Substitutions in a designed minibinder against the subunit E stalk of an archaeal ATP synthase

The target is subunit E of the A-type ATP synthase from Sulfolobaceae, a largely helical protein that forms part of the enzyme's peripheral stalk. The binder is a minibinder of 65 residues.

Target sequence: MATMEELLDEVIKKALDEIKRNADQSFEEAKRIVDKTYNDVLQSYSNKVRDLITKTKEEIEGERAKLDVENKRLVASEKNYWIEKVYEGVKDKIDVLLGSENYKKGLEGVLSREAKNDVIIYCNSKDVDTVSSILNKLKIKAKLKEEKMLGGVKIEFPDQGLVKDFSLDLLLSQVFEAEKPKVAKILFGEE

Starting binder sequence: SRDKAERLAEILALSVYEQWVVMNGFFLDPDDDDLSEEERERRMRRELREIRARRQEALEALEND

Predicted starting complex, target first:
């Protein structure tokens, strides 16, 4: 019952529908590729930005650590400078006290206790006359040598290879080490 | 800070001197008579008390500043 024209129209319609379906499928595939590429690029840039931020934070933390170490070193150096200033000031102030009779009595006490014949006694040039006088009083025949020191004496026993240190330098060092935390507290407000 | 360092230096110098006298300054001298040695020892102890008082006063003044 279909005319030849109606059959041709159906064949043509089928061909056009197939061409349209293929075009639609190709268009949808192109859209999927564009969408995927867009999302891949977006994620790639997001990852790069995150990595840059992380790397920059690590570099800042590393630089901060370097500055912290350097600052601690500079602070420690400044503290040591003022501690040494106190130490040098002690040397100057102790000189005033070394003229006292009690200091000289201490020299006599050390020499009477520890000195004997044939020792070598080291003392400050300022104390040479005092020490020599004490040795004569005690009737001790010993060599007397000058040495740079704050005060007191060192006694060398050549037969034993021994040196006994009764100097104010050793005593100051011991007092200073014992009081060092208090000195730091007063100077720097630590503790 | 310089004033604190100088006061600390004085305190430490007095401490070293006191320790020297305590460790070495009290001994019997057989050539001295007993009365002279007794008087000398009293003077030494008086000086040590004065030095301790000076040191304590200087320390208290420094802590209050």
């Amino acid at each position: 019952m279909a005319t030849m024209e109606e059959l041709l129209d159906e064949v043509i319609k089928k061909a056009l529908d197939e061409i349209k379906r293929n075009a639609d499928q190709s268009f949808e595939e192109a859209k999927r590729i564009v969408d995927k590429t867009y999302n891949d690029v977006l994620q790639s840039y997001s990852n790069k930005v995150r990595d840059l931020i992380t790397k920059t934070k690590e570099e800042i933390e590393g630089e901060r650590a370097k500055l912290d170490v350097e600052n601690k070193r500079l602070v420690a150096s400044e503290k040591n400078y003022w501690i040494e200033k106190v130490y040098e000031g002690v040397k100057d102030k102790i000189d005033v006290l070394l003229g006292s009779e009690n200091y000289k009595k201490g020299l006599e006490g050390v020499l009477s206790r520890e000195a004997k014949n044939d020792v070598i006694i080291y003392c400050n040039s300022k104390d040479v006359d005092t020490v020599s006088s004490i040795l004569n009083k005690l009737k001790i025949k010993a060599k007397l040598k000058e040495e740079k020191m704050l005060g007191g004496v060192k006694i060398e026993f050549p037969d034993q290879g021994l040196v006994k240190d009764f100097s104010l330098d050793l005593l100051l060092s011991q007092v200073f080490e014992a009081e060092k935390p208090k000195v730091a507290k007063i100077l720097f407000g630590e503790e | 800070s310089r004033d604190k360092a100088e006061r600390l230096a004085e305190i430490l110098a007095l401490s070293v001197y006191e320790q020297w006298v305590v460790m070495n300054g009290f001994f019997l001298d057989p050539d001295d008579d007993d009365l002279s040695e007794e008087e000398r020892e009293r003077r030494m102890r008086r000086e040590l008390r004065e030095i301790r008082a000076r040191r304590q006063e200087a320390l208290e003044a420094l802590e209050n500043d």

Every structure here is computed, and each change in binding reflects how a structure prediction model rates the variant's interface; nothing is measured.

The site lies mainly on target helices, from Trp82 to Arg113 and from Leu168 to Leu187, with a few loop residues such as Ser100 and Phe166. Its greasy surface, including Val86, Val90, Ile94, Leu171, Val175 and Ile186, is bordered by charged residues: Lys93, Lys105, Arg113, Glu179 and Lys182. The binder's first helix supplies most of the contacts. Its Leu8, Leu12 and Val16 cover the greasy surface, Ala9 and Ala13 sit close to Lys93, and Trp20 rests among Tyr103, Gly106, Leu107 and Leu168. The third helix adds contacts at the edges. The starting design is the first baseline, and each round is compared with the best design so far.

The first round combines Ala9Leu and Met44Leu with Glu37Tyr, and is predicted to weaken binding greatly. In the baseline, Ala9 on the first helix lies against target Gly89, Val90 and Lys93, while Met44 on the third helix touches target Asn102 and Glu37 only grazes Lys105. The model no longer places the variant with confidence, so its new contacts cannot be described. The larger leucine may be too bulky for the space Ala9 occupies, but three substitutions arrive together and none can be blamed alone. The baseline stands.

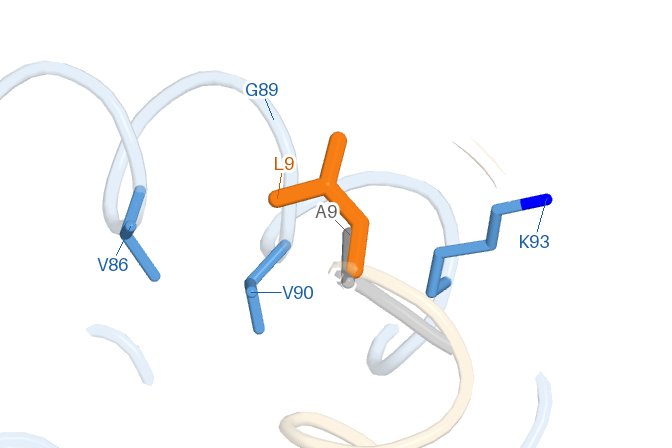
Ala9Leu on the binder's first helix, with the old side chain in gray, the new one in orange and target residues Val86, Gly89, Val90 and Lys93 in blue. The close-ups each come from a single predicted structure, whose polar contacts are dashed; the discussion ignores those that don't recur across predictions.

The second round makes three substitutions where the first helix ends: Trp20His, Asn24Tyr and Phe27Glu. Predicted affinity is much lower, and the starting design remains the baseline. Trp20 packs against target Tyr103, Gly106, Leu107, Gly152 and Leu168 and hydrogen-bonds to the backbone of Tyr103. Asn24 touches Gly106 and Val110 and hydrogen-bonds to Arg113, and Phe27 lies on Lys105, Glu108 and Gly109. No reliable arrangement is predicted for the replacements. Histidine is smaller and more polar than tryptophan, which probably suits this greasy pocket less well, though the other two changes may contribute.

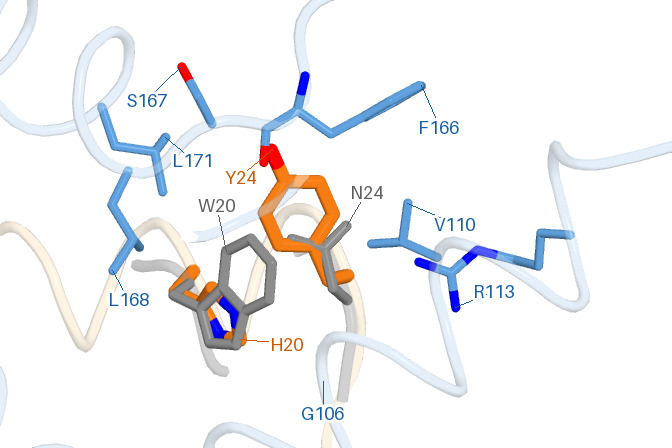
Trp20His and Asn24Tyr, with target residues Gly106, Val110, Arg113, Phe166, Ser167, Leu168 and Leu171.

In the third round the substitutions are Ala13Thr, Gly25Glu and Leu62Val, and together they are predicted to be deleterious. Thr13 keeps the contacts of Ala13 with target Lys93 and Ile94 and adds Leu97, while Val62 still touches Ile186. Glu25 loses the faint contact Gly25 has with Lys105 and Gly106. Elsewhere, binder Val16 loses Ile94, Val21 loses Asn102 and Asn24 loses Val110. The extra bulk at position 13 may disturb its neighbors, but this round does not isolate it. The baseline is unchanged.

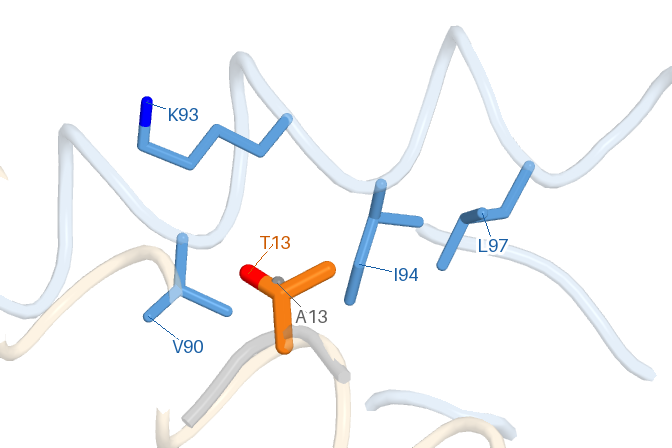
Ala13Thr on the binder's first helix, with target residues Val90, Lys93, Ile94 and Leu97.

The fourth round brings Gln19Trp, Trp20Tyr and Asp32Glu. Binding is predicted to weaken greatly, so the baseline is kept. Gln19 rests on target Leu171, beside the pocket that holds Trp20, and Asp32 on the short second helix only brushes Lys105. The variant's interface is too uncertain to read residue by residue. Tyrosine is aromatic but smaller than tryptophan, so it may fill the pocket less completely; the new tryptophan next to it is an equally possible cause.

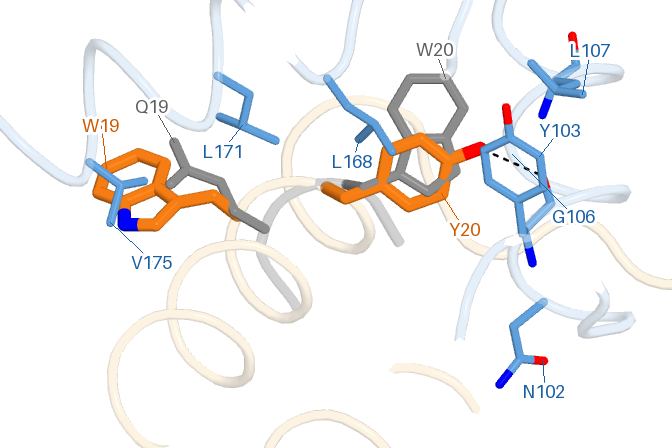
Gln19Trp and Trp20Tyr, with target residues Asn102, Tyr103, Gly106, Leu107, Leu168, Leu171 and Val175.

Next come Glu6Gln, Ala9Ile and Phe27Leu, a set for which predicted binding is reduced. Ile9 still touches target Gly89 and Val90 and gains Val86, but gives up Lys93. Gln6 loses the slight contact Glu6 makes with that same lysine, and binder Glu10 loses its contact there too. Leu27 exchanges Lys105 and Glu108 for Arg113 while keeping Gly109. The glutamine has no negative charge to offer Lys93, which may matter, although the three effects cannot be separated. The starting design is still the baseline.

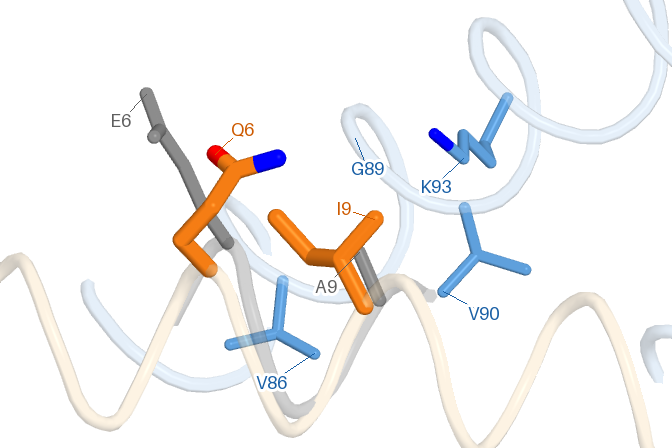
Glu6Gln and Ala9Ile on the binder's first helix, with target residues Val86, Gly89, Val90 and Lys93.

The sixth round alters three residues of the first helix, Leu8Ile, Ala13Leu and Val16Trp, and is predicted to be strongly deleterious. The baseline's Leu8 covers target Val86, Val183, Ile186 and Leu187; Ala13 touches Lys93 and Ile94; and Val16 packs against Ile94, Leu171, Leu172 and Val175. The variant yields no dependable picture of what replaces these contacts. Tryptophan is far larger than valine and may not fit between those target residues, but Leu13 also adds bulk. The baseline does not move.

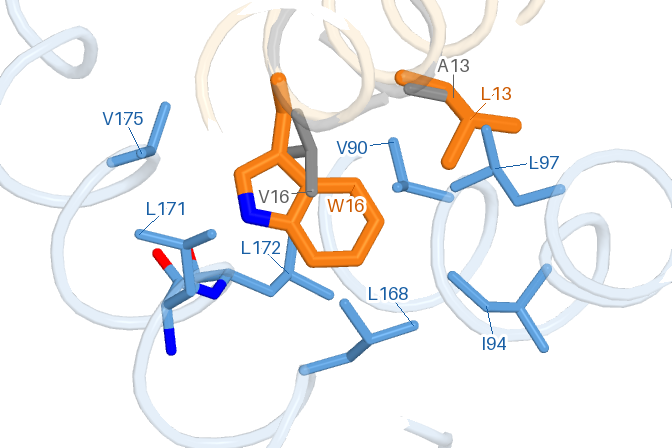
Ala13Leu and Val16Trp, with target residues Val90, Ile94, Leu97, Leu168, Leu171, Leu172 and Val175.

Leu12Phe, Tyr17Leu and Asp31Gln form the seventh round, and predicted affinity is lower. Phe12 keeps the contacts of Leu12 with target Val90, Phe176 and Glu179 and adds Val183. Leu17 retains Leu97 but loses both the packing on Ser100 and the hydrogen bond to it, a bond leucine's side chain cannot make. That loss may contribute. Gln31 grazes Lys137 as Asp31 does, and binder Asp32 gains a salt bridge with that lysine, while Phe27 and Arg40 lose Lys105. The baseline stays in place.

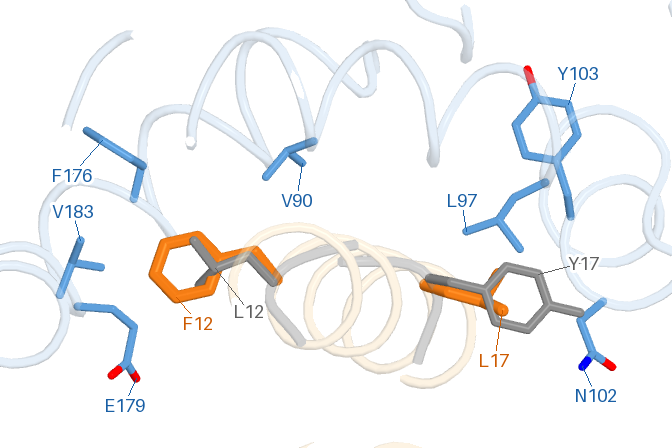
Leu12Phe and Tyr17Leu, with target residues Val90, Leu97, Asn102, Tyr103, Phe176, Glu179 and Val183.

The eighth round tests Ser1Glu, Leu12Ala and Met44Phe, which together are predicted to weaken binding. Ala12 only skims target Val90 and Phe176 and no longer reaches Glu179, as expected of so small a side chain, and this loss of greasy cover is a plausible reason for the result. Glu1 gains packing on Trp82, whereas Phe44 loses Asn102. Binder Trp20 and Met23 gain Leu171, which does not offset the losses. The starting design is retained.

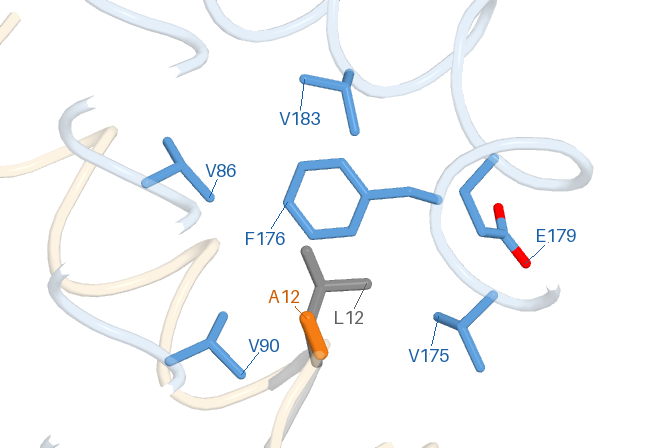
Leu12Ala on the binder's first helix, with target residues Val86, Val90, Val175, Phe176, Glu179 and Val183.

In the ninth round, Leu8Tyr, Gln19Asn and Phe27Leu are introduced, and predicted binding is again reduced against the same baseline. Tyr8 forms a hydrogen bond with target Glu179 and packs on Lys182, Val183 and Ile186, but gives up Val86 and Leu187. Asn19, one carbon shorter than glutamine, only grazes Leu171 and Val175. Leu27 keeps Gly109 but not Lys105 or Glu108. The new hydrogen bond may not repay the greasy contact lost at position 8, though the other changes could also count.

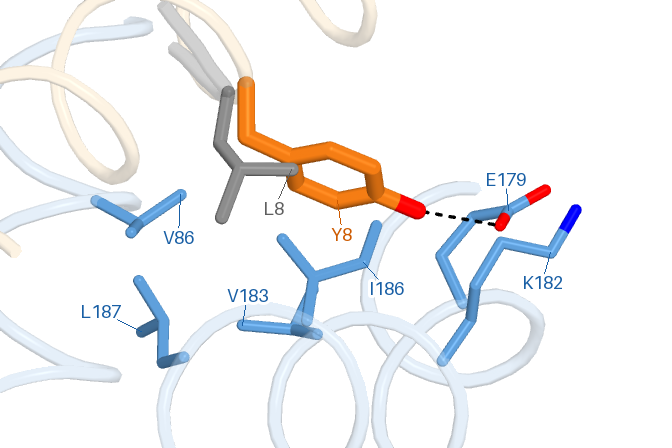
Leu8Tyr on the binder's first helix, with target residues Val86, Glu179, Lys182, Val183, Ile186 and Leu187.

The tenth round pairs Ser15His on the first helix with Asp65Glu at the tail, and is predicted to strengthen binding. Both substitutions are carried into a new baseline. Ser15 barely meets target Val175, whereas His15 packs on Val175 and Glu179, a reach that fits its larger side chain. Residue 65 has no steady target contact before or after. The added packing may help, but the pair is not separated.

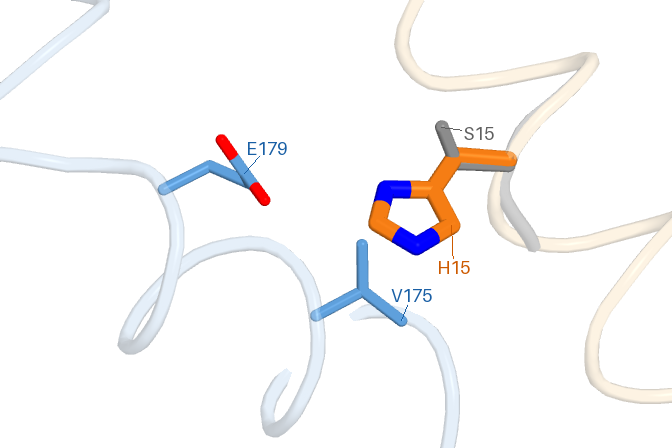
Ser15His on the binder's first helix, with target residues Val175 and Glu179.

Onto this design the eleventh round places Leu14Gln, Gly25Ala and Gln56Arg. Predicted binding is improved, and all three join the baseline. Gln14 grazes target Leu97 just as Leu14 does. Ala25 now packs on Lys105. Arg56, on the third helix, forms a salt bridge with Glu179 although Lys182, of like charge, is nearby. Binder Glu6 and Glu10 also gain salt bridges with Lys93, while Arg2, Ala13 and His15 each lose a contact. The new pairings of opposite charge are a likely source of the gain, though no single substitution can claim it.

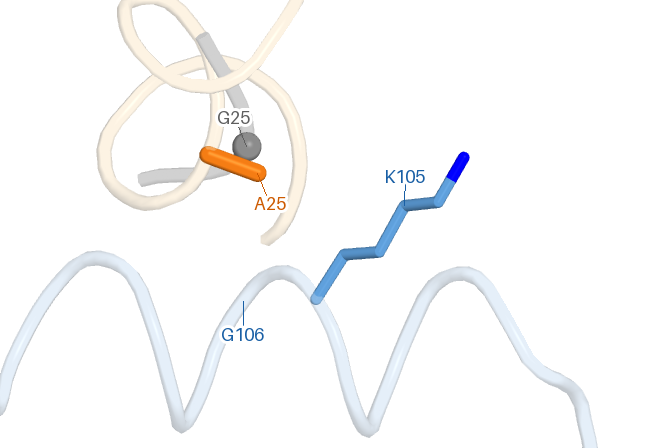
Gly25Ala in the binder loop after the first helix, with target residues Lys105 and Gly106.

The twelfth round consists of Leu8Val, Trp20Phe and Ala25Val, and is predicted to be deleterious. Val8 holds target Val183 and Ile186 but loses Val86 and Leu187. Phe20 keeps most of the pocket and gains Val110, yet loses Leu107 and the hydrogen bond that Trp20 now makes to the backbone of Phe166, which a phenylalanine side chain cannot form. Val25 stays on Lys105. Smaller side chains at positions 8 and 20 may together leave the greasy surface less well covered. The baseline from the previous round stands.

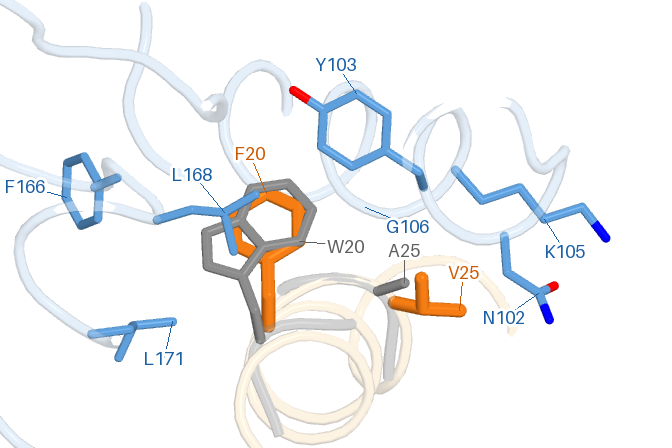
Trp20Phe and Ala25Val, with target residues Asn102, Tyr103, Lys105, Gly106, Phe166, Leu168 and Leu171.

With Gln19Glu and Arg56Gln, the thirteenth round leaves predicted binding essentially unchanged, and neither is adopted. Glu19 only grazes target Leu171, on which Gln19 packs, and also brushes Val175. Gln56 replaces the salt bridge to Glu179 with a hydrogen bond. An uncharged partner for Glu179 thus seems tolerable here, though one change could be masking the other.

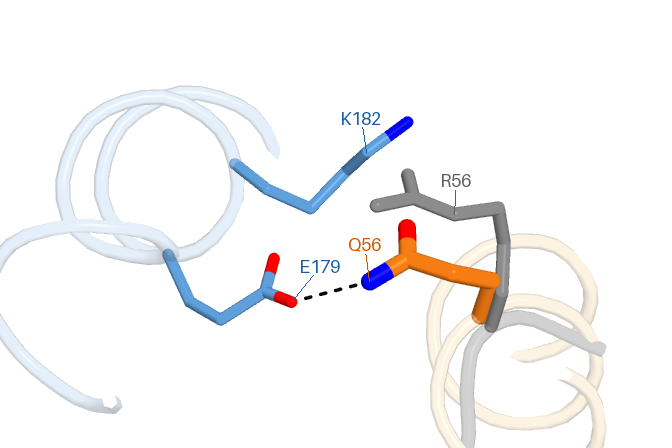
Arg56Gln on the binder's third helix, with target residues Glu179 and Lys182.

The fourteenth round joins Ala9Glu to Glu63Asp, and is predicted to be neutral; the baseline is kept. Glu9 holds target Gly89, Val90 and Lys93, adds Val86 and forms a salt bridge with Lys93. Asp63 preserves the salt bridges of Glu63 with Lys182 and Lys185. Meanwhile binder Glu10 loses its own salt bridge with Lys93, and Ala5 loses Trp82. One acid may simply be taking the place of another at Lys93.

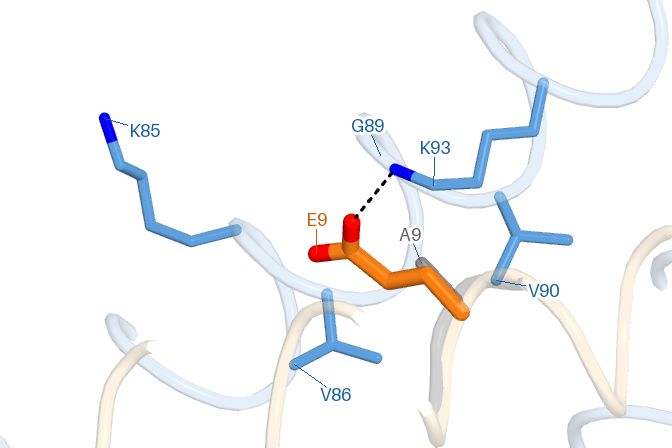
Ala9Glu on the binder's first helix, with target residues Lys85, Val86, Gly89, Val90 and Lys93.

In the fifteenth round, His15Ser restores the original serine, accompanied by Phe26Asp and Met44Lys. The set is predicted to be beneficial and becomes the baseline. Ser15 gives up the packing of His15 on target Val175, but binder Arg55 now touches that residue. Asp26, where phenylalanine has no steady contact, hydrogen-bonds to Ser112 and forms a salt bridge with Arg113. This pairing of opposite charges is a reasonable explanation for the gain, though not an isolated one. Lys44 sits near Arg113 with the same charge, so its contact offers no obvious benefit.

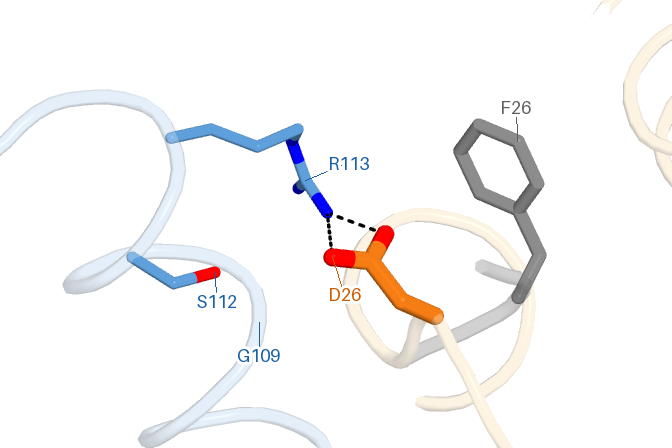
Phe26Asp in the binder loop after the first helix, with target residues Gly109, Ser112 and Arg113.

The sixteenth round substitutes two core residues with methionine, Val16Met and Trp20Met, and predicted affinity is much lower. Met16 keeps target Ile94, Leu171 and Leu172 but loses Val175. Met20 holds Tyr103, Leu168 and Leu171, while Gly106, Leu107, Gly152 and the hydrogen bond to the backbone of Phe166 are gone. Arg56 regains a salt bridge with Glu179, which does not compensate. Methionine lacks tryptophan's broad aromatic surface, a probable part of the loss, although Met16 may share in it.

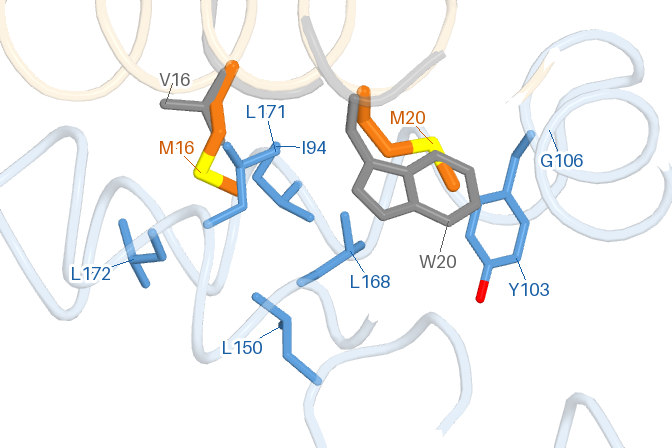
Val16Met and Trp20Met, with target residues Ile94, Tyr103, Gly106, Leu150, Leu168, Leu171 and Leu172.

The best design overall is therefore the baseline set in the fifteenth round, whose predicted binding is far stronger than that of the starting design. It differs from the start by Leu14Gln, Gly25Ala, Phe26Asp, Met44Lys, Gln56Arg and Asp65Glu, with serine back at position 15.

Final binder sequence: SRDKAERLAEILAQSVYEQWVVMNADFLDPDDDDLSEEERERRKRRELREIRARRREALEALENE

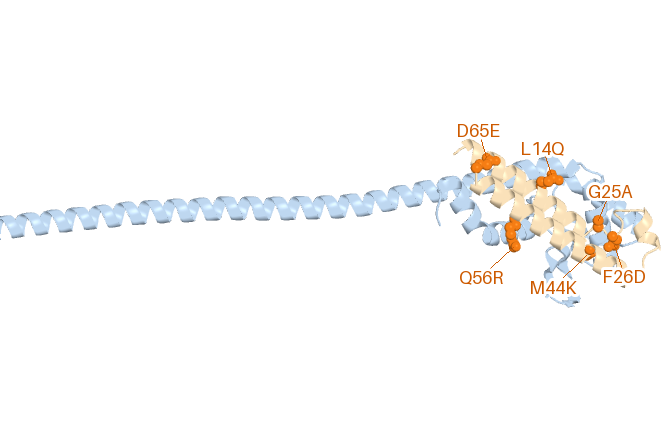
The whole final complex, with the target in pale blue, the binder in pale orange and the side chains that differ from the start as orange spheres.

Taken together, the predictions favor a binder whose first helix lays a greasy face on this target. Leucine at positions 8 and 12 and valine at 16 cover the surface from Val86 to Ile186, and every replacement tried there belongs to a weaker set, whether larger, smaller or similar in size. Tryptophan at position 20 is the best supported choice: histidine, tyrosine, phenylalanine and methionine all appear in losing sets, although never alone. Tyr17, which packs on Leu97 and hydrogen-bonds to Ser100, also seems worth keeping.

Near Lys93 the predictions favor small or acidic side chains. Alanine serves at positions 9 and 13, glutamate is tolerated at 9, and sets with greasy bulk at either position fare worse. Acids at positions 6 and 10 can pair with the lysine. At the other end of the helix, alanine at 25 and aspartate at 26 belong to improved sets, the latter facing Arg113; glutamate or valine at 25 does not. On the third helix, Glu63 or a similar acid suits Lys182 and Lys185, while Glu179 welcomes a basic partner, a role that passes from Arg56 to Arg55 in the final design. What the predictions advise against is crowding the close-packed helix face, trimming its large greasy residues, or giving up the tryptophan for a new polar contact. Since most substitutions are tested in company, these remain preferences rather than proofs.